Antibody Fv variants against acylphosphatase

The binder, an antibody Fv, covered a patch of acylphosphatase where a helix rich in charged residues lay beside partly hydrophobic strands. All structures and binding outcomes here were computed, not measured.

Target sequence: MKRVRVIVSGRVQGVGFRYFVQEQAYRFSIKGYVKNMPGGSVEIDAEGEEKQLDNFLAACRRGTVHAQIDKFVVKQIPEYGYTRFRIRHCSDF

Starting design: VH: QVQLVQSGAEVKKPGASVKVSCKASGYTFTDYIMNWVRQAPGQGLEWMGEIALLLGSAYYDEKFQGRVTMTRDTSISTAYMELSRLRSDDTAVYYCAREIFASITGLDYWGQGTTVTVSS VL: DIQMTQSPSFLSASVGDRVTITCRASQSVYIHLAWYQQKPEKAPKRLIYKASRLASGVPSRFSGSGSGTEFTLTISSLQPEDFATYYCQQLYNRPHTFGQGTKLEIK

Structure prediction before any mutation:
Amino acid sequence: MKRVRVIVSGRVQGVGFRYFVQEQAYRFSIKGYVKNMPGGSVEIDAEGEEKQLDNFLAACRRGTVHAQIDKFVVKQIPEYGYTRFRIRHCSDF
Amino acid sequence: QVQLVQSGAEVKKPGASVKVSCKASGYTFTDYIMNWVRQAPGQGLEWMGEIALLLGSAYYDEKFQGRVTMTRDTSISTAYMELSRLRSDDTAVYYCAREIFASITGLDYWGQGTTVTVSS
Amino acid sequence: DIQMTQSPSFLSASVGDRVTITCRASQSVYIHLAWYQQKPEKAPKRLIYKASRLASGVPSRFSGSGSGTEFTLTISSLQPEDFATYYCQQLYNRPHTFGQGTKLEIK
Repeated sequence: MKRVRVIVSGRVQGVGFRYFVQEQAYRFSIKGYVKNMPGGSVEIDAEGEEKQLDNFLAACRRGTVHAQIDKFVVKQIPEYGYTRFRIRHCSDF
Repeated sequence: QVQLVQSGAEVKKPGASVKVSCKASGYTFTDYIMNWVRQAPGQGLEWMGEIALLLGSAYYDEKFQGRVTMTRDTSISTAYMELSRLRSDDTAVYYCAREIFASITGLDYWGQGTTVTVSS
Repeated sequence: DIQMTQSPSFLSASVGDRVTITCRASQSVYIHLAWYQQKPEKAPKRLIYKASRLASGVPSRFSGSGSGTEFTLTISSLQPEDFATYYCQQLYNRPHTFGQGTKLEIK
């Protein structure tokens, strides 16, 4: 099990990107969250088995036809123990 | 200054293994994916696989699955590719080449190449 | 696996000519396509990424275009130093396959 924090920059809000990320998390058994950040970026907190986490990151890094990804910055962080993957909203904190 | 310096040429017999090293300098090693690409004499480029240097997980082309292992040592900024059960058609120049993980931009810097010759 | 097919395999042209090399993917790779130049006994050098973005330090006579399944590399005014073999590579899905190459000879 490993956990990463990802900051995705570009035209990534309002284009269905968070739903796409959630679909990939389901596909690869990844837990954590995705949320829009102030300033237009997207934050992903992803936890899973190393190979599946790599597959998840590769899929998200490619993005969609609707999202223009300029940067996809990844940092490994200590495990948390997420049990699900969810889309978070500004009101969730 | 970015550099990728590979280990020297190798001559091997069929059935042996080879391990090629690729030492990186001049940048943050773990921000990258290391790719391994080979080129047989007079032939085109052939993608072998990649290793995400932060997580250390690797992906191999099915052609090499079971014969290739890609690893790294982050403490010395070095990536490795090991190919086992060598055959004569593994004779090639082997390149390491980096790709920034933050964006899909292709292979921006390449090592000088390592010639591996497999002959009986 | 996504097959990448370049055309032509060999090309002969004169200094000053406009040269176009084509790369076709067996399925959509969107814009995830790079072009490389390789001179004899040298490592490849990246020219273009994301189908159309010029890599740092590459002369502006090189340009790329296309998306989906069909891509082109154009040299607007061929120079003697452009004698090389050119490769496309898709970066959409693993394995990240290369085209078979196009050898450009200068007349």

Numbering is sequential along each chain. Binder residues are marked heavy-chain or light-chain, and unmarked residues belong to the target. At the start, CDR-H3 surrounded R61, with a salt bridge from heavy-chain E99, and reached F72 and V74. CDR-H2 lay against L53, D54 and Q76, while the light chain met D54, N55, R62 and V65.

The likely effect of heavy-chain L54K with heavy-chain F101L was much weaker predicted binding than that of the starting baseline. The leucine had rested against Q76, and the phenylalanine against L57, F72 and V74. The mutant could not be placed reliably, so the cost of adding a charge could not be separated from that of losing a ring.

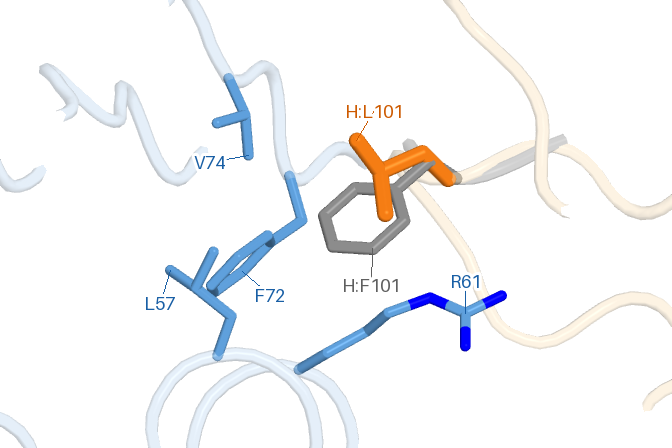
Heavy-chain F101L is overlaid on the baseline pose, with the old side chain gray, the new one orange, and target L57, R61, F72 and V74 blue. These views use one predicted model apiece and draw its polar contacts as dashes; the text goes by what most predictions agree on, which may be fewer bonds.

Carrying heavy-chain G56R and A102V, the binder was predicted to be greatly impaired relative to the baseline. The glycine had grazed E50, and the alanine had shared a backbone hydrogen bond with F72. No dependable complex emerged. Both sites may have needed small residues, since backbone pairing demands a close approach.

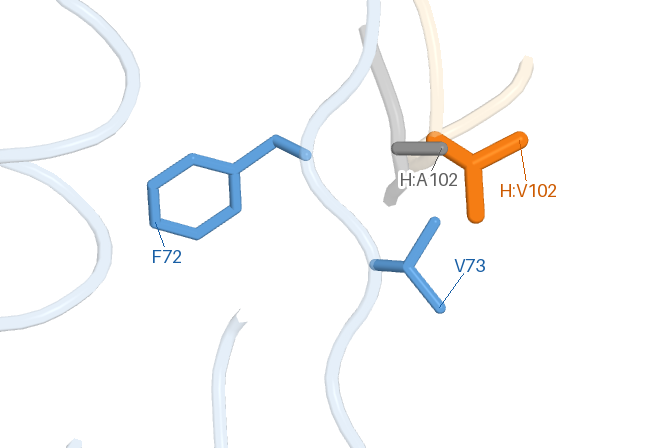
Heavy-chain A102V is shown with target F72 and V73.

For the mutant with heavy-chain L55D and light-chain R94E, the modelled interface bound far worse. The leucine had contacted L53, while the arginine had formed a salt bridge with D54 and a hydrogen bond with N55. The new arrangement was uncertain, but two added carboxylates near D54 plausibly replaced attraction with repulsion.

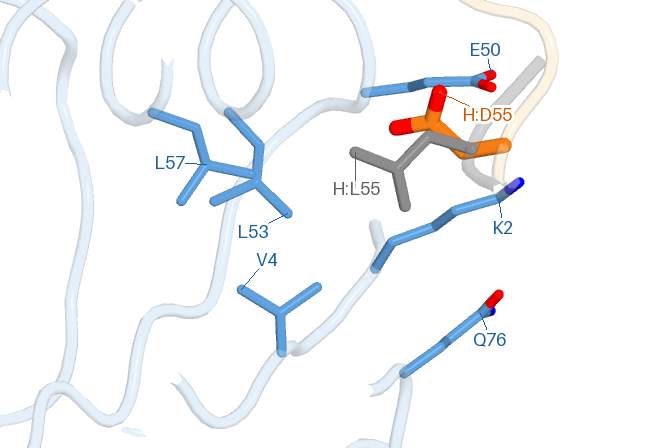
Heavy-chain L55D is overlaid on the baseline pose near target V4, E50 and L53.

Heavy-chain L55I and S103F with light-chain R94I were predicted to give much poorer binding. The serine's backbone had bonded to R61, and the leucine had met L53. No convincing pose was found. Isoleucine cannot reproduce the arginine's polar bonds to D54 and N55, although either heavy-chain substitution could also have contributed.

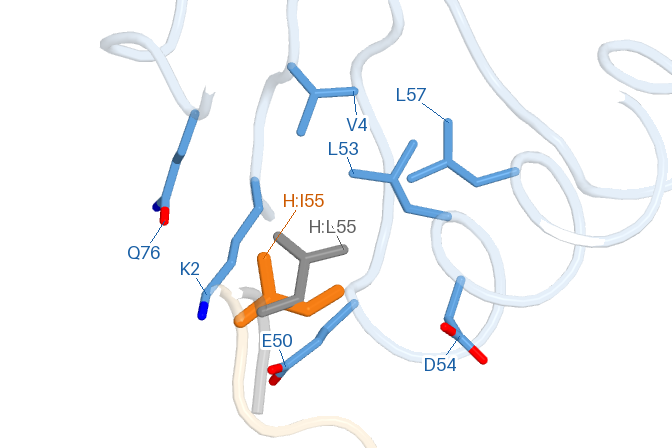
Heavy-chain L55I is overlaid on the baseline pose near target L53, D54 and L57.

Set against the baseline, heavy-chain G56P with S103D was computed to bind far worse, and its position on the target was unresolved. Proline may have restricted a CDR-H2 turn that glycine allowed. Aspartate, replacing a serine bonded to R61, may also have been repelled by nearby D70.

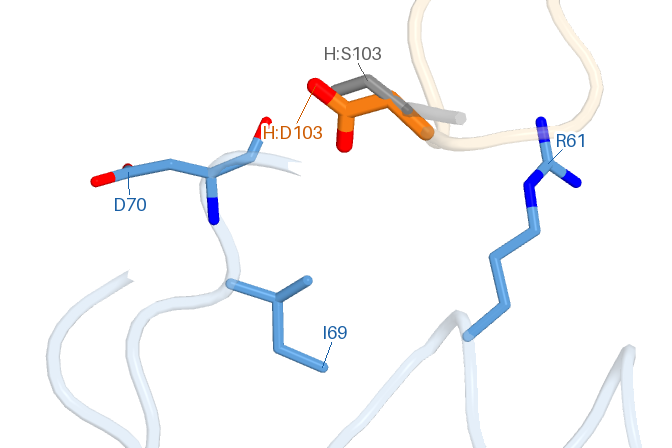
Heavy-chain S103D is overlaid on the baseline pose near target R61, I69 and D70.

Heavy-chain F101L with light-chain Y92D was predicted to strengthen binding, and this mutant became the baseline. Leucine kept the backbone bond to R61 and the contact with V74, but gave up L57 and F72. Aspartate preserved the tyrosine's packing and backbone bond at R62, and its charge may have suited that arginine. Elsewhere, D54 gained a hydrogen bond from heavy-chain S57 and packing from heavy-chain L55 but lost its salt bridge to light-chain R94, and light-chain Y30 left V65. Heavy-chain F101L was thus acceptable here, casting suspicion on its earlier partner, heavy-chain L54K.

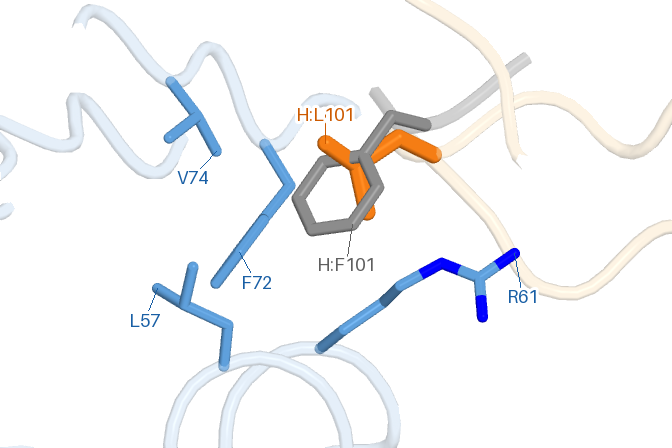
Heavy-chain F101L is shown among target L57, R61, F72 and V74.

Carrying heavy-chain A102I and I104Y, the binder was expected to fall far below the new baseline. The alanine had paired with the F72 backbone, and the original isoleucine had leaned on R61. No trustworthy pose resulted, but this second setback involving a branched residue at heavy-chain 102 suggested limited room beside the strand.

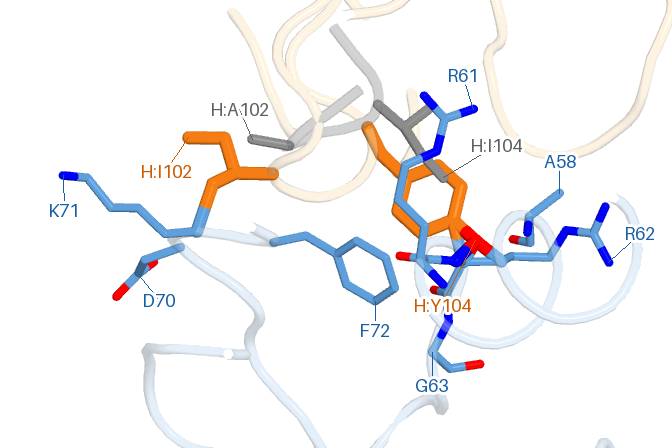
Heavy-chain A102I and I104Y are shown with target R61, R62, K71 and F72.

For the mutant combining heavy-chain A52V and I104V with light-chain Y30F, predicted binding was far worse. The alanine had skimmed D54, the isoleucine had covered R61, and the tyrosine had hydrogen-bonded to Q68. Losing the hydroxyl or shortening the isoleucine might have mattered, but the complex was too uncertain to tell.

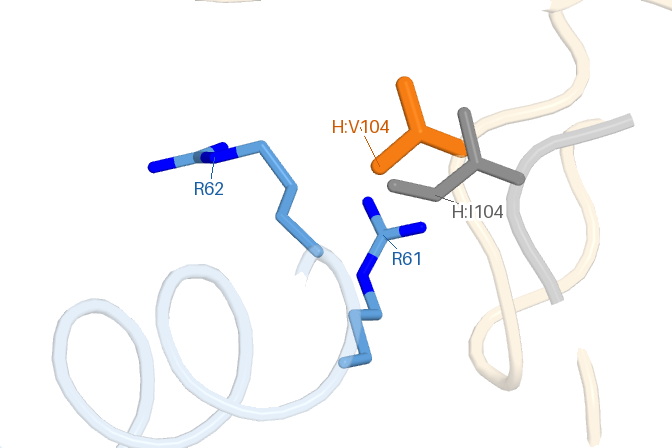
Heavy-chain I104V is shown beside target R61 and R62.

On heavy-chain D31N, A52L and S103R, the verdict was much weaker computed binding. The aspartate had lacked a steady partner, the alanine had scarcely reached D54, and the serine had held R61 through its backbone. With no reliable model of the mutant, these contacts did not explain the loss.

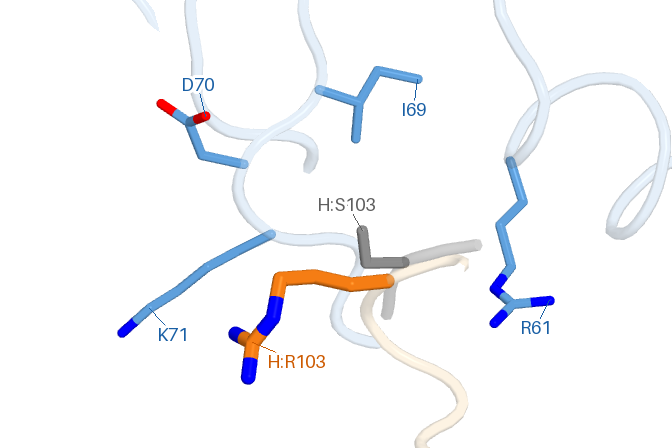
Heavy-chain S103R is shown with target R61, I69, D70 and K71.

Compared with the baseline, heavy-chain A52L with I100L was predicted to bind far better, and both substitutions were carried forward. Heavy-chain L52 packed against D54, apparently filling space that alanine had left, while heavy-chain L100 retained the backbone bond to R61. Light-chain R94 regained its salt bridge with D54, and heavy-chain L55 withdrew from that residue. The previous mutant had shared heavy-chain A52L, so its trouble probably involved its other substitutions.

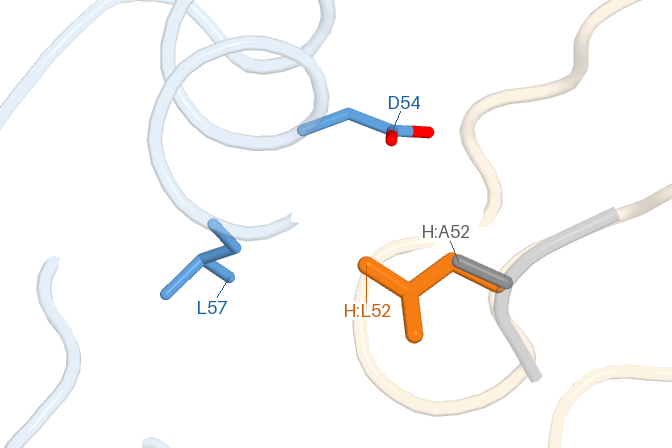
Heavy-chain A52L is shown beside target D54 and L57.

The effect of heavy-chain L55F and S103M with light-chain Y30L was much weaker predicted binding. Phenylalanine added V4 and Q76 to the leucine's contacts with K2 and L53, but neighbouring heavy-chain L54 lost V74. Methionine kept the backbone bond to R61, and light-chain position 30 traded a glancing contact with Q68 for equally faint ones with R62 and T64. The ring may have displaced its neighbour, though the contacts hardly explained so large a drop.

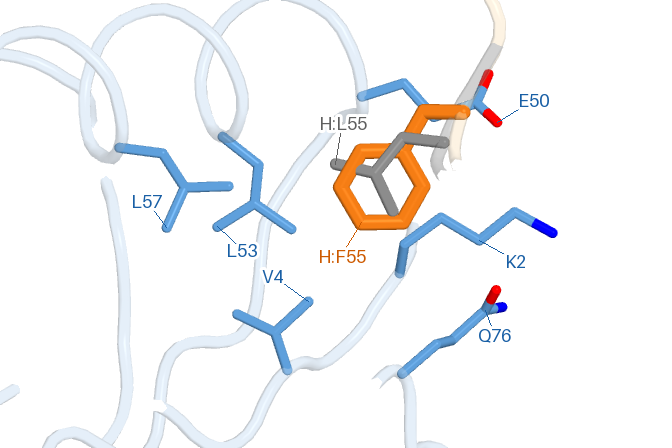
Heavy-chain L55F is shown among target K2, V4, L53 and Q76.

Carrying heavy-chain L54I, A58V and S103K, the binder improved in predicted binding and became the baseline. Isoleucine kept V74 and Q76 and added K75, while valine preserved the backbone bond to K51. Lysine retained the backbone bond to R61 and laid its long side chain against D70 and K71, where the acidic D70 may have suited its charge. Heavy-chain L55 gained Q76, although heavy-chain L52 lost its packing against D54. Broader coverage of the strand plausibly helped, but no single substitution could be credited.

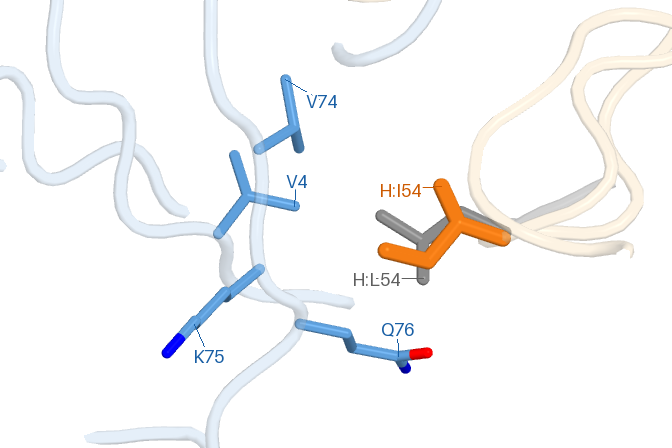
Heavy-chain L54I is shown with target V4, V74, K75 and Q76.

For the heavy-chain I54T and Y59D mutant, the modelled interface bound far worse. The smaller, polar threonine lost V74 and K75 and only brushed Q76. Aspartate formed a salt bridge with K51, where tyrosine had only skirted K51 and N55, but light-chain R94 now sat near the like-charged K51. Lost packing and repulsion apparently outweighed the new ion pair.

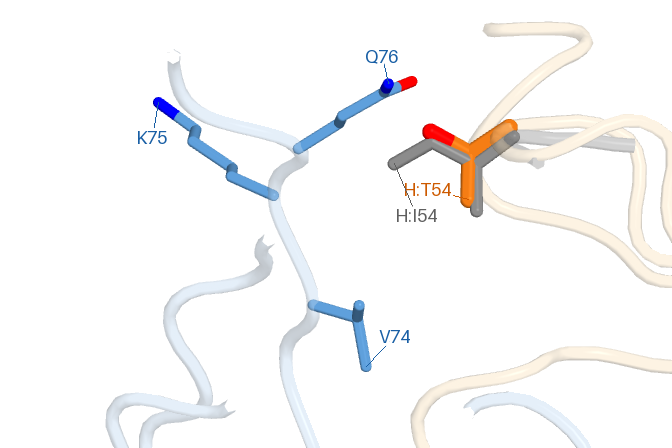
Heavy-chain I54T is shown beside target V74, K75 and Q76.

Heavy-chain L55H and K103S with light-chain R94L gave far weaker predicted binding, with no settled pose. Polar histidine replaced a leucine nestled among K2, V4, L53 and Q76, and serine lacked the lysine's reach toward D70 and K71. The light-chain leucine could not supply the arginine's bonds to D54 and N55. Any of these could have contributed.

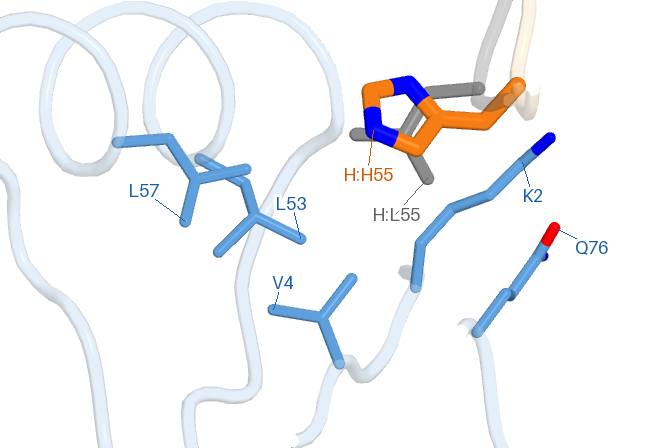
Heavy-chain L55H is overlaid on the baseline pose near target K2, V4, L53 and Q76.

Against the baseline, heavy-chain S57W with L101G was computed to bind far worse. The serine had touched E50 and hydrogen-bonded to D54, while the leucine had covered V74 and bonded to R61 through its backbone. The mutant's placement was unclear, but tryptophan may have crowded the helix, and glycine may have left a cavity and loosened CDR-H3.

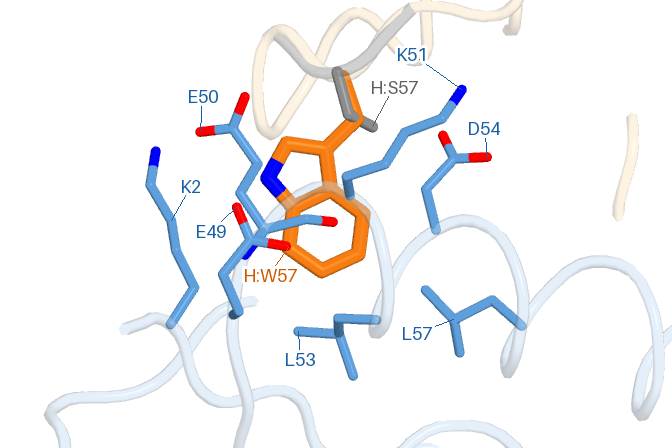
Heavy-chain S57W is overlaid on the baseline pose near target E50, K51 and D54.

The best design overall carried heavy-chain A52L, L54I, A58V, I100L, F101L and S103K with light-chain Y92D. It was predicted to bind far better than the start, through a confidently modelled interface.

Final design: VH: QVQLVQSGAEVKKPGASVKVSCKASGYTFTDYIMNWVRQAPGQGLEWMGEILLILGSVYYDEKFQGRVTMTRDTSISTAYMELSRLRSDDTAVYYCARELLAKITGLDYWGQGTTVTVSS VL: DIQMTQSPSFLSASVGDRVTITCRASQSVYIHLAWYQQKPEKAPKRLIYKASRLASGVPSRFSGSGSGTEFTLTISSLQPEDFATYYCQQLDNRPHTFGQGTKLEIK

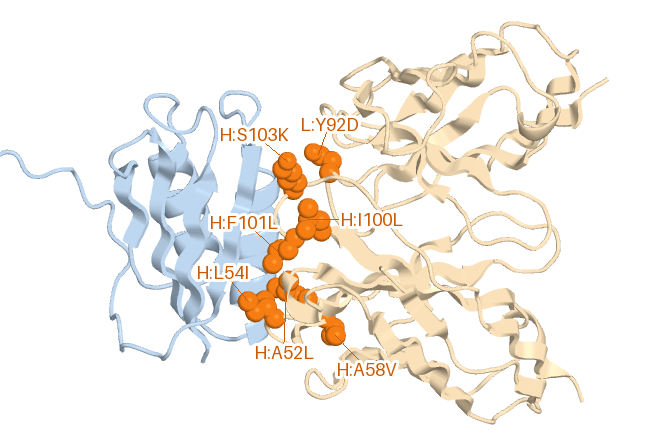
The whole final complex is shown with the target pale blue, the binder pale orange, and side chains that differ from the start as orange spheres.

The predictions favored a CDR-H3 built around R61, with a salt bridge from heavy-chain E99, backbone bonds from heavy-chain L100, L101 and K103, and packing from heavy-chain I104. Along the strands, they favored a small residue at heavy-chain 102 beside F72, lysine at heavy-chain 103 over D70 and K71, and mid-sized aliphatic residues at heavy-chain 54, 55 and 101. Along the helix, they favored leucine at heavy-chain 52, heavy-chain S57 and light-chain R94 bonding to D54, and light-chain D92, which formed a salt bridge with R62 in the final model. Because substitutions always came in groups, each preference remained an inference. The disfavored combinations included those that removed light-chain R94, replaced heavy-chain G56, enlarged heavy-chain L55, S57 or A102, or put polar residues at heavy-chain 54 or 55.